A tyrosine on a helix of the target, the chemotaxis protein CheW from Chroococcales, stood out at this site, beside a largely hydrophobic patch of strands and an aspartate-bearing loop. An 87-residue minibinder covered this surface with two helices. All structures and outcomes were computed rather than measured, and each change in binding reflects how a structure prediction model rated that variant's interface.

Target sequence: MKNTLVKSNAASVQQGSRSDRIASVKMIVFTVGTFNLALPIEIVYKVLNQIPVYGSGLNGVGIAHVGDLEVTVIDLHRQLFQSSIINETAKKGYLLILHSKSTDLYGIPVASVPVLMDLPLASIRVLPESYRSGDILQMATHVCYLPEEEPPLTIFLVNPEQMLQS

Starting design: DEELSEEDLEILREKEREFKILMSLFFRNRRKFSPEAREEFLEKINRFITLFTKFRFGLFTPGQIDEMVETVDQMKSILEENVDDFQ

The predicted pose of the binder on its target:
């Protein structure tokens, strides 16, 4: 029985250490196809469900209306897999709405509810530039591996400006 | 003690080189893949990066050399099935 990953169990025995809590970052984690992606919680405006999207044409960019606000919708699933989930998310999915650097709002259709997670800094490594060959991997900057999750998680931390620059 | 042998490390280095080449070929030829084959290839990319990240964290075991080799072999097979029209 190999317990090389049991260091987290020792940390749980020392629960209450403030240095352990400080050494993490809060991220919103969501799934697109086979990838788990993460963005800083600070750019999240809202997560809404069953939002109709209009004008999602050849470039995979559409518009959603949230009250009086227009939200530009970026179909990451189409960018990665050449198939759209916008119609499915209007019925059963979610729209992850993000602030840009300007006052603009951007929405990412996702099939499953995004999850707020604290990602330990010790579990994060820079993704080598040679691995950033295209699509979502080109905008990923770091990789996080969480072996204690069930199943274990590999999460790609993405640059929101590059992700929204479609 | 499950330390990687020098032979294991050489295999790992060779498979990383092959992985990068296979990724580049995939992204240059992505229009030739069905949606199903594209999803399968992207899954193998995710698996390889997971295994290599485990190595960077010191969580990689000698038994995982075989998983890494198999992942790269599967990537080659998918490319050959979808791009064997090329020289």
């Amino acid at each position: 029985m190999k317990n090389t990953l049991v260091k987290s169990n020792a940390a749980s025995v020392q629960q209450g250490s403030r240095s352990d809590r400080i050494a993490s970052v809060k991220m919103i984690v969501f799934t697109v196809g086979t990838f788990n992606l993460a963005l800083p919680i600070e750019i999240v405006y809202k997560v809404l469900n069953q939002i109709p999207v209009y004008g999602s044409g050849l470039n995979g960019v559409g518009i959603a209306h949230v009250g009086d606000l227009e939200v530009t919708v970026i179909d990451l699933h189409r960018q990665l897999f050449q198939s759209s989930i916008i119609n499915e998310t209007a019925k059963k999915g979610y729209l992850l709405i993000l602030h840009s650097k300007s006052t603009d709002l951007y929405g990412i259709p996702v099939a499953s509810v995004p999850v707020l997670m604290d990602l330990p800094l010790a579990s994060i490594r820079v993704l080598p530039e040679s691995y950033r060959s295209g699509d979502i991997l080109q905008m990923a900057t770091h990789v996080c591996y969480l072996p204690e999750e069930e199943p274990p998680l590999t999460i790609f931390l993405v640059n929101p400006e590059q992700m929204l620059q479609s | 003690d499950e330390e990687l042998s020098e032979e294991d490390l050489e295999i790992l280095r060779e498979k990383e080189r092959e992985f990068k080449i296979l990724m580049s070929l995939f992204f240059r030829n992505r229009r030739k893949f069905s949606p199903e084959a594209r999803e399968e290839f992207l899954e193998k990319i995710n698996r390889f990066i997971t295994l290599f990240t485990k190595f960077r964290f010191g969580l990689f075991t000698p038994g995982q050399i075989d998983e890494m080799v198999e992942t790269v072999d599967q990537m080659k097979s998918i490319l050959e099935e979808n791009v064997d029209d090329f020289q």

Each variant was built on the current lead, initially the starting design, and compared with it. Edited residues always belong to the binder.

The first variant combined Glu2 to Lys, in a loop with no lasting target contact, and Phe57 to Leu, in helix 2, where the ring lay against target Ser123, Ile124, Arg125 and Tyr145. Predicted binding was much weaker. The model could not place the binder with confidence, and the contacts did not reveal which edit was responsible.

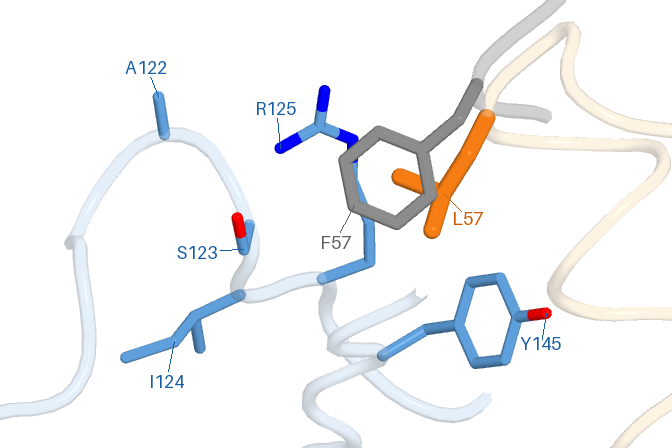
Phe57 to Leu near target Ser123, Arg125 and Tyr145, with the old side chain gray, the new one orange and target residues blue. In every panel, a dashed line is a polar contact in that particular model; the text counts only contacts that most of the models share.

Met23 to Val changed a helix 1 residue resting on target Tyr131 and Leu137, while Leu42 to Arg changed a helix 2 residue between target Phe35 and Phe81. Predicted affinity decreased sharply, and no reliable binding mode emerged. Valine may have been too short, or the charged arginine ill suited to an aromatic patch.

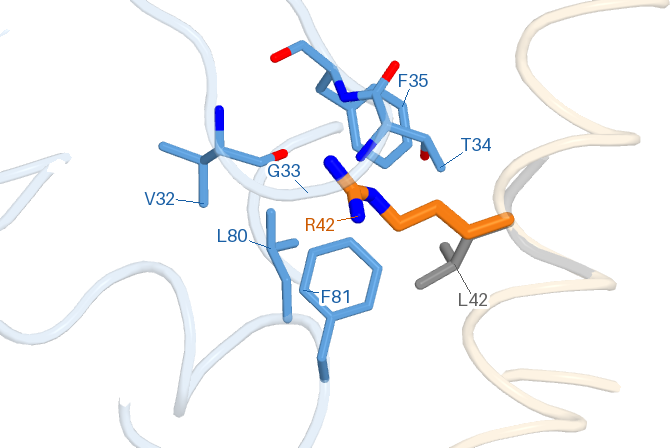
Leu42 to Arg near target Phe35 and Phe81, overlaid on the earlier pose.

Arg30 to Leu replaced the helix 1 salt-bridge partner of target Asp135, and Pro35 to Ile replaced a helix 2 residue that only grazed target Phe81. This was a far poorer predicted binder, with an uncertain placement. Leucine cannot pair with a carboxylate, a plausible cause, although the proline edit may have contributed.

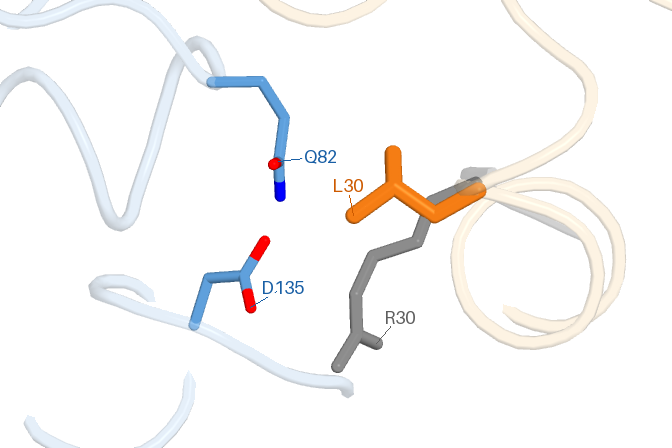
Arg30 to Leu near target Gln82 and Asp135, overlaid on the earlier pose.

Phe52 to Leu altered a helix 2 ring lying against target Tyr131. It came with Thr61 to Ile, in a loop without persistent target contact. The modelled interaction became much weaker. Leu52 still reached the tyrosine, but binder Ile49 no longer did, suggesting that the phenylalanine had helped organize the packing around it.

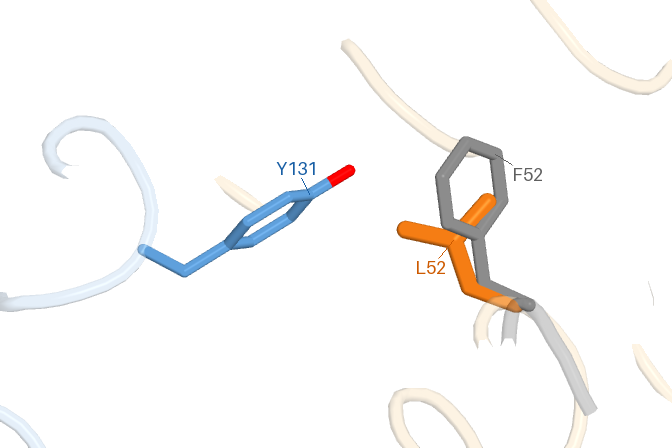
Phe52 to Leu beside target Tyr131.

Two arginines were exchanged next: Arg30 to Lys, at the salt bridge with target Asp135, and Arg38 to Thr, where helix 2 leaned on target Gln82. The variant was predicted to bind far better and became the current lead. Lys30 kept the salt bridge and hydrogen-bonded to the backbone of target Gln79 and Leu80. Thr38 settled against target Phe81 and hydrogen-bonded to Gln82, as did the backbones of binder Lys30 and Phe33, while binder Ile45 reached target Leu137. The smaller side chains probably let the binder sit closer around Gln82, though their contributions were not separated.

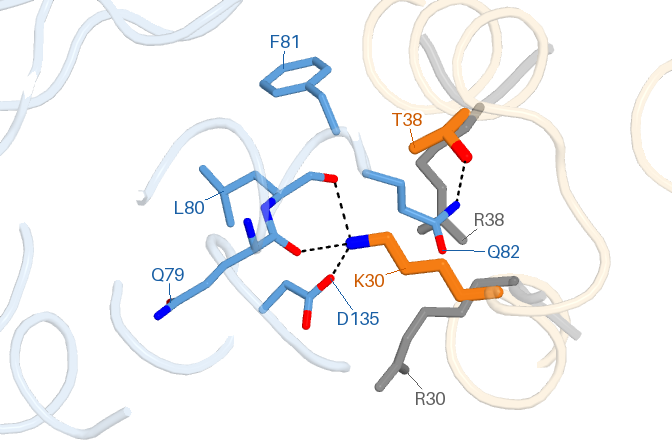
Arg30 to Lys and Arg38 to Thr with target Gln79, Leu80, Phe81, Gln82 and Asp135.

In helix 1, Leu22 to Ala shortened a residue with no regular target contact, and Phe27 to Ser removed a ring covering target Ser133, Gly134 and Asp135. Predicted affinity decreased greatly. The binder adopted a different pose, with Ser27 just brushing target Ser112 and Val113. A broad ring can lie flat over a glycine-containing loop, so its loss may have removed an anchor.

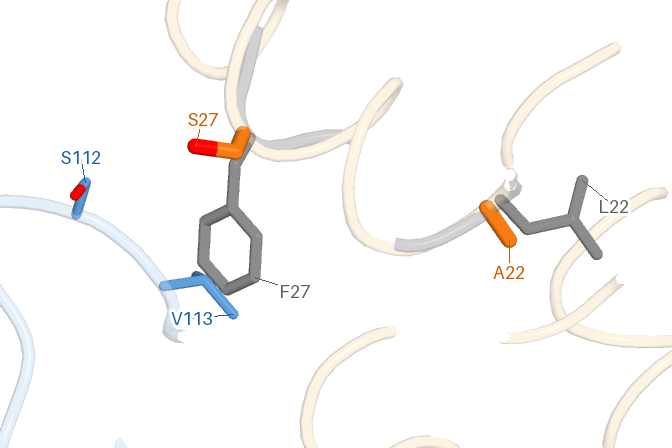
Phe27 to Ser and Leu22 to Ala with target Ser112 and Val113, the old binder overlaid on the new pose.

Met23 to Leu, at the contact with target Tyr131 and Leu137, was paired with Pro35 to Leu, which by then adjoined target Gln82. Predicted binding was essentially unchanged, and the current lead stayed. Leu23 kept the methionine's partners and Leu35 touched target Gln82 and Ser83, but hydrogen bonds from binder Lys20 to target Ser130 and from binder Phe33 to target Gln82 disappeared. Leucine apparently supplied enough hydrophobic bulk at position 23.

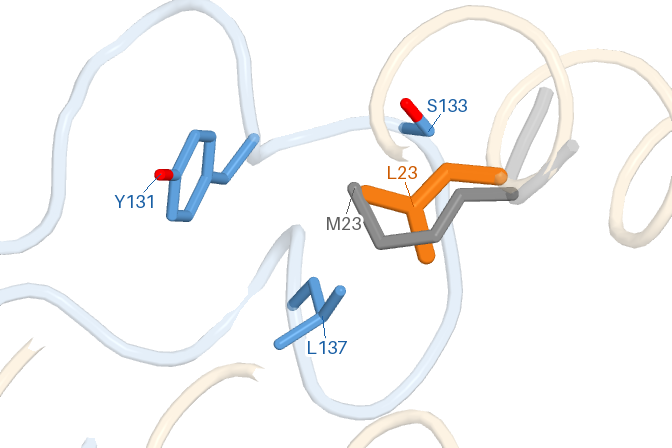
Met23 to Leu near target Tyr131, Ser133 and Leu137.

Phe52 to Tyr added a hydroxyl to the ring against target Tyr131, while Phe57 to Leu again changed the residue spanning target Ser123 to Arg125 and Tyr145. The variant was predicted to bind much worse and had no dependable pose. Burying a hydroxyl could have been costly, but its effect was not separable from that of Leu57.

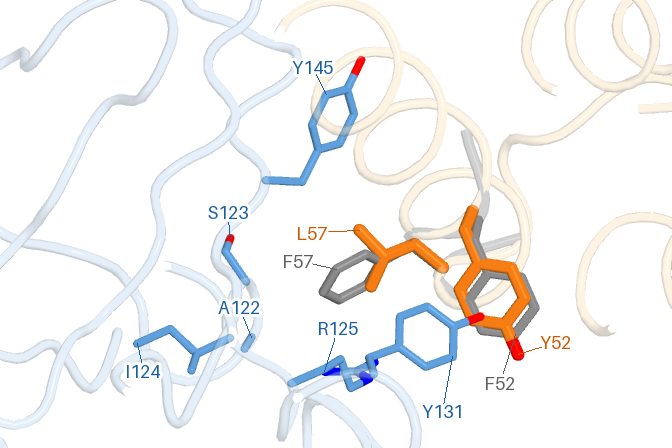
Phe52 to Tyr and Phe57 to Leu near target Arg125, Tyr131 and Tyr145, overlaid on the earlier pose.

Glu16 to Asp shortened a helix 1 residue that touched and hydrogen-bonded to target Tyr131. Its companion was Phe57 to Leu, at the same strand contact as before. Predicted binding was stronger, and both edits passed into the current lead. Asp16 kept the hydrogen bond, Leu57 retained all the ring's partners except target Ile124, and binder Ile49 gained target Val143. The helices may have seated more closely, though neither edit could be credited alone. Leu57 was evidently acceptable here, so the earlier losses probably reflected its accompanying edits or their context.

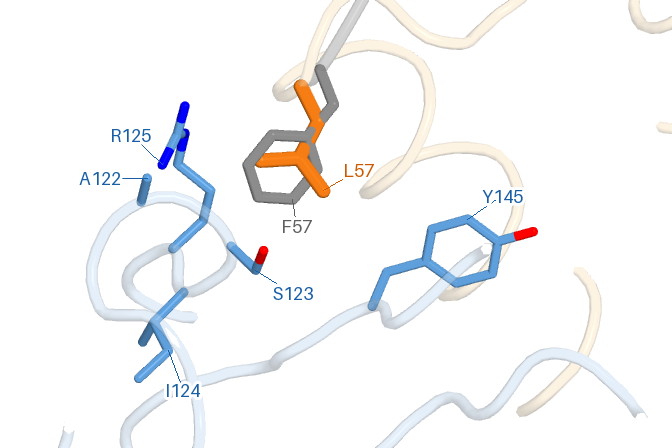
Phe57 to Leu near target Ser123, Ile124, Arg125 and Tyr145.

Met23 to Leu, facing target Tyr131 and Leu137, was then joined by Arg56 to Glu, in helix 2. That arginine lay along target Arg125 and hydrogen-bonded to the Val126 backbone. Predicted affinity held about level, and neither edit was kept. Leu23 again preserved the packing, while Glu56 stayed against target Arg125 but lost the hydrogen bond. A more favorable charge may have offset that loss.

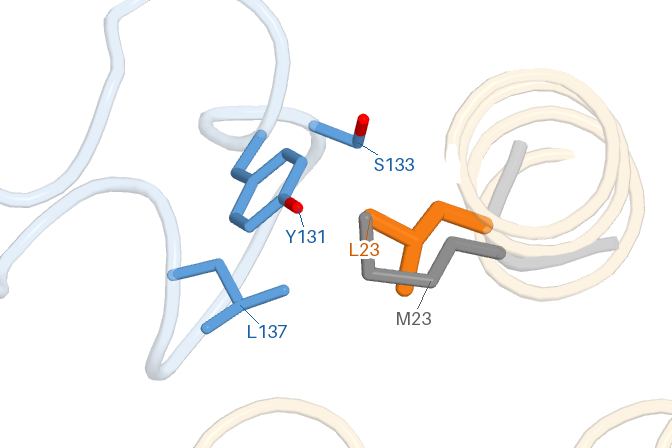
Met23 to Leu beside target Tyr131 and Leu137.

Lys30 to Glu reversed the charge facing target Asp135 and the backbone of Gln79 and Leu80. Glu43 to Gly removed a helix 2 side chain that skimmed target Thr34. The modelled interaction got far weaker, leaving the pose unresolved. Glutamate would be expected to repel the aspartate and carbonyl oxygens, and glycine may also have loosened the helix.

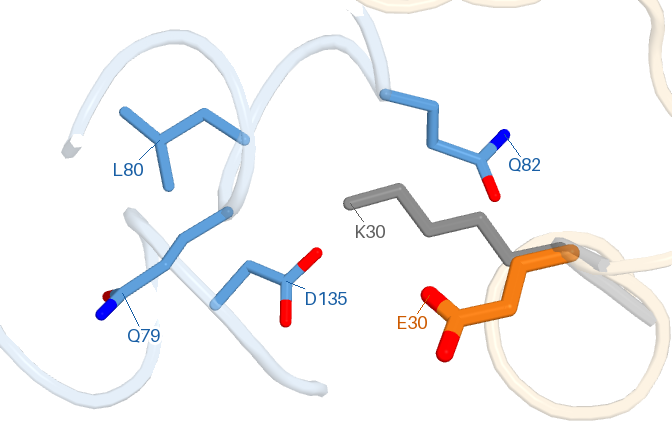
Lys30 to Glu near target Gln79, Leu80 and Asp135, overlaid on the earlier pose.

Lys30 to Arg restored the original partner of target Asp135, alongside Glu39 to Ala, where helix 2 met target Phe81. This was a comparable predicted binder, so the current lead remained. Arg30 kept the salt bridge and the bond to target Leu80 but not the contacts with Gln79 and Gln82, and Ala39 still touched target Phe81. Binder Pro35 and Ile49 lost target Ser83 and Val143, respectively. Either cation seemed to serve, hinting that Thr38 had driven much of the earlier gain.

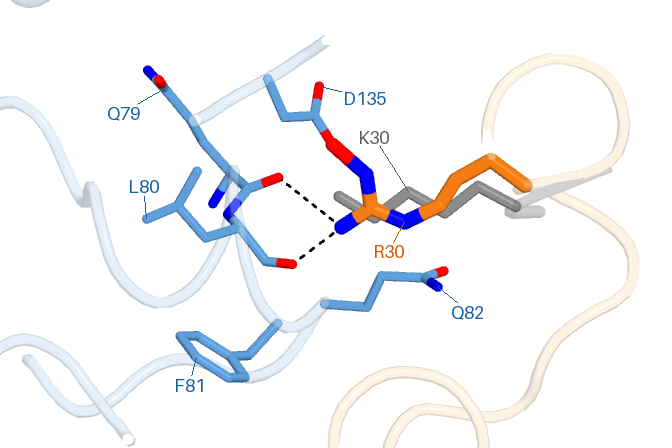
Lys30 to Arg with target Gln79, Leu80, Gln82 and Asp135.

Phe27 to Leu and Lys30 to Ser changed the ring over target Ser133 to Asp135 and the cation bridging Asp135 and the Gln79 and Leu80 backbone. Predicted binding was far weaker, with no trustworthy placement. Both the flat aromatic surface and the charge were gone, and either loss could have sufficed.

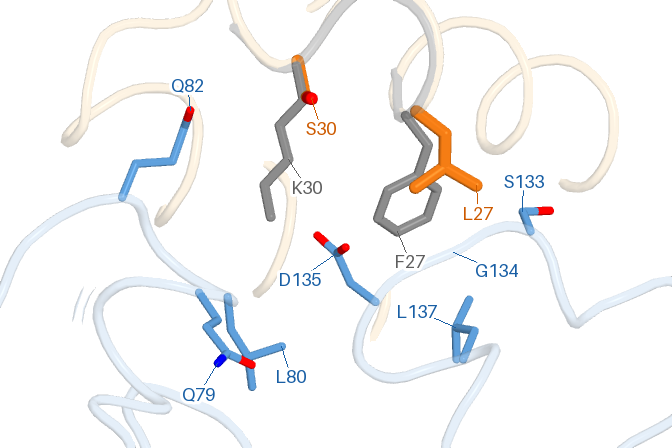
Phe27 to Leu and Lys30 to Ser near target Gln82, Gly134 and Asp135, overlaid on the earlier pose.

Lys30 to Met, at the salt bridge with target Asp135, was combined with Leu57 to Met, against target Ser123, Arg125 and Tyr145. Predicted affinity decreased steeply, and the model settled on no clear arrangement. Methionine approximates lysine's shape without its charge, suggesting that length alone was insufficient, although Met57 could have shared the blame.

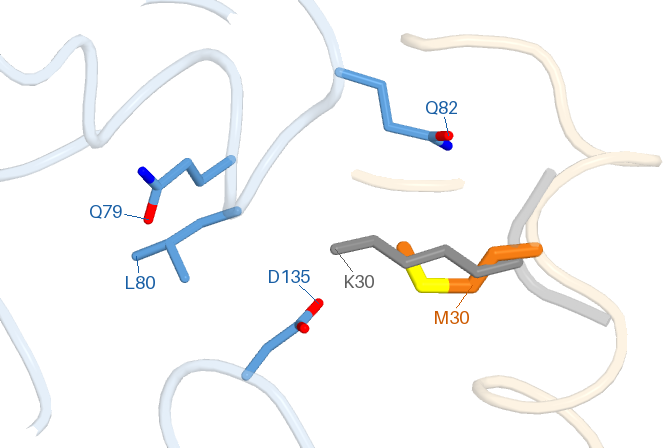
Lys30 to Met near target Gln79, Leu80 and Asp135, overlaid on the earlier pose.

Lys20 to Asn shortened a helix 1 residue that lay across target Ser130 and Tyr131 and hydrogen-bonded to the serine. Lys54 to Gln changed a helix 2 residue resting on target Tyr145. The variant was predicted to bind far worse and could not be positioned confidently. Long, cationic lysines suit the faces of aromatic rings, which the neutral amides may have covered less well.

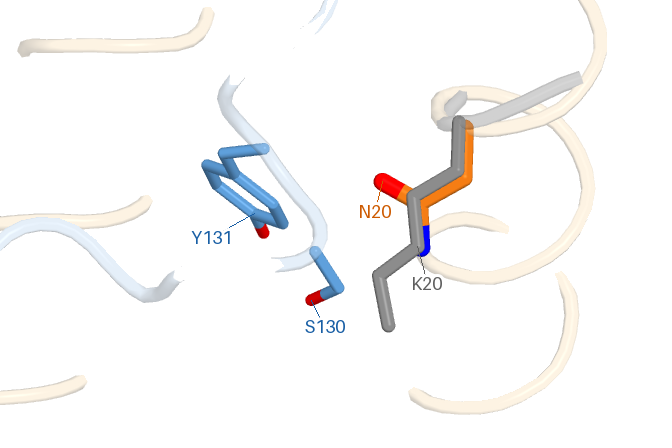
Lys20 to Asn near target Ser130 and Tyr131, overlaid on the earlier pose.

The best design overall carried Glu16 to Asp, Arg30 to Lys, Arg38 to Thr and Phe57 to Leu. It had a confidently modelled interface and was predicted to bind far better than the starting design.

Final design: DEELSEEDLEILREKDREFKILMSLFFRNKRKFSPEATEEFLEKINRFITLFTKFRLGLFTPGQIDEMVETVDQMKSILEENVDDFQ

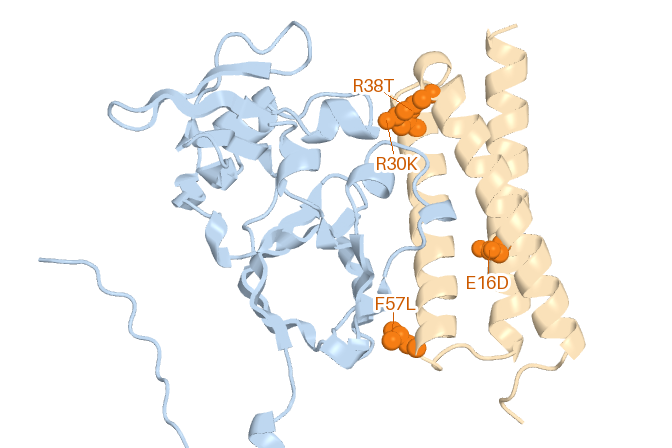
The final complex, with the target pale blue, the binder pale orange and the side chains that differ from the start as orange spheres.

Although paired edits left individual effects uncertain, the predictions favored enclosing target Tyr131 with binder Phe19, Lys20, Ile49, Phe52, methionine or leucine at 23, and an acidic hydrogen-bond acceptor at 16. They favored binder Phe27 over target Gly134, lysine or arginine at 30 facing target Asp135, and a small polar Thr38 beside target Gln82. Along helix 2, they favored Leu42 between target Phe35 and Phe81, with Lys54 and Leu57 against target Tyr145. Binder positions 35, 39 and 56 tolerated some change. The predictions argued against a neutral or acidic residue at 30, a nonaromatic one at 27, leucine or tyrosine at 52, and the pairings of Val23 with Arg42 and Asn20 with Gln54.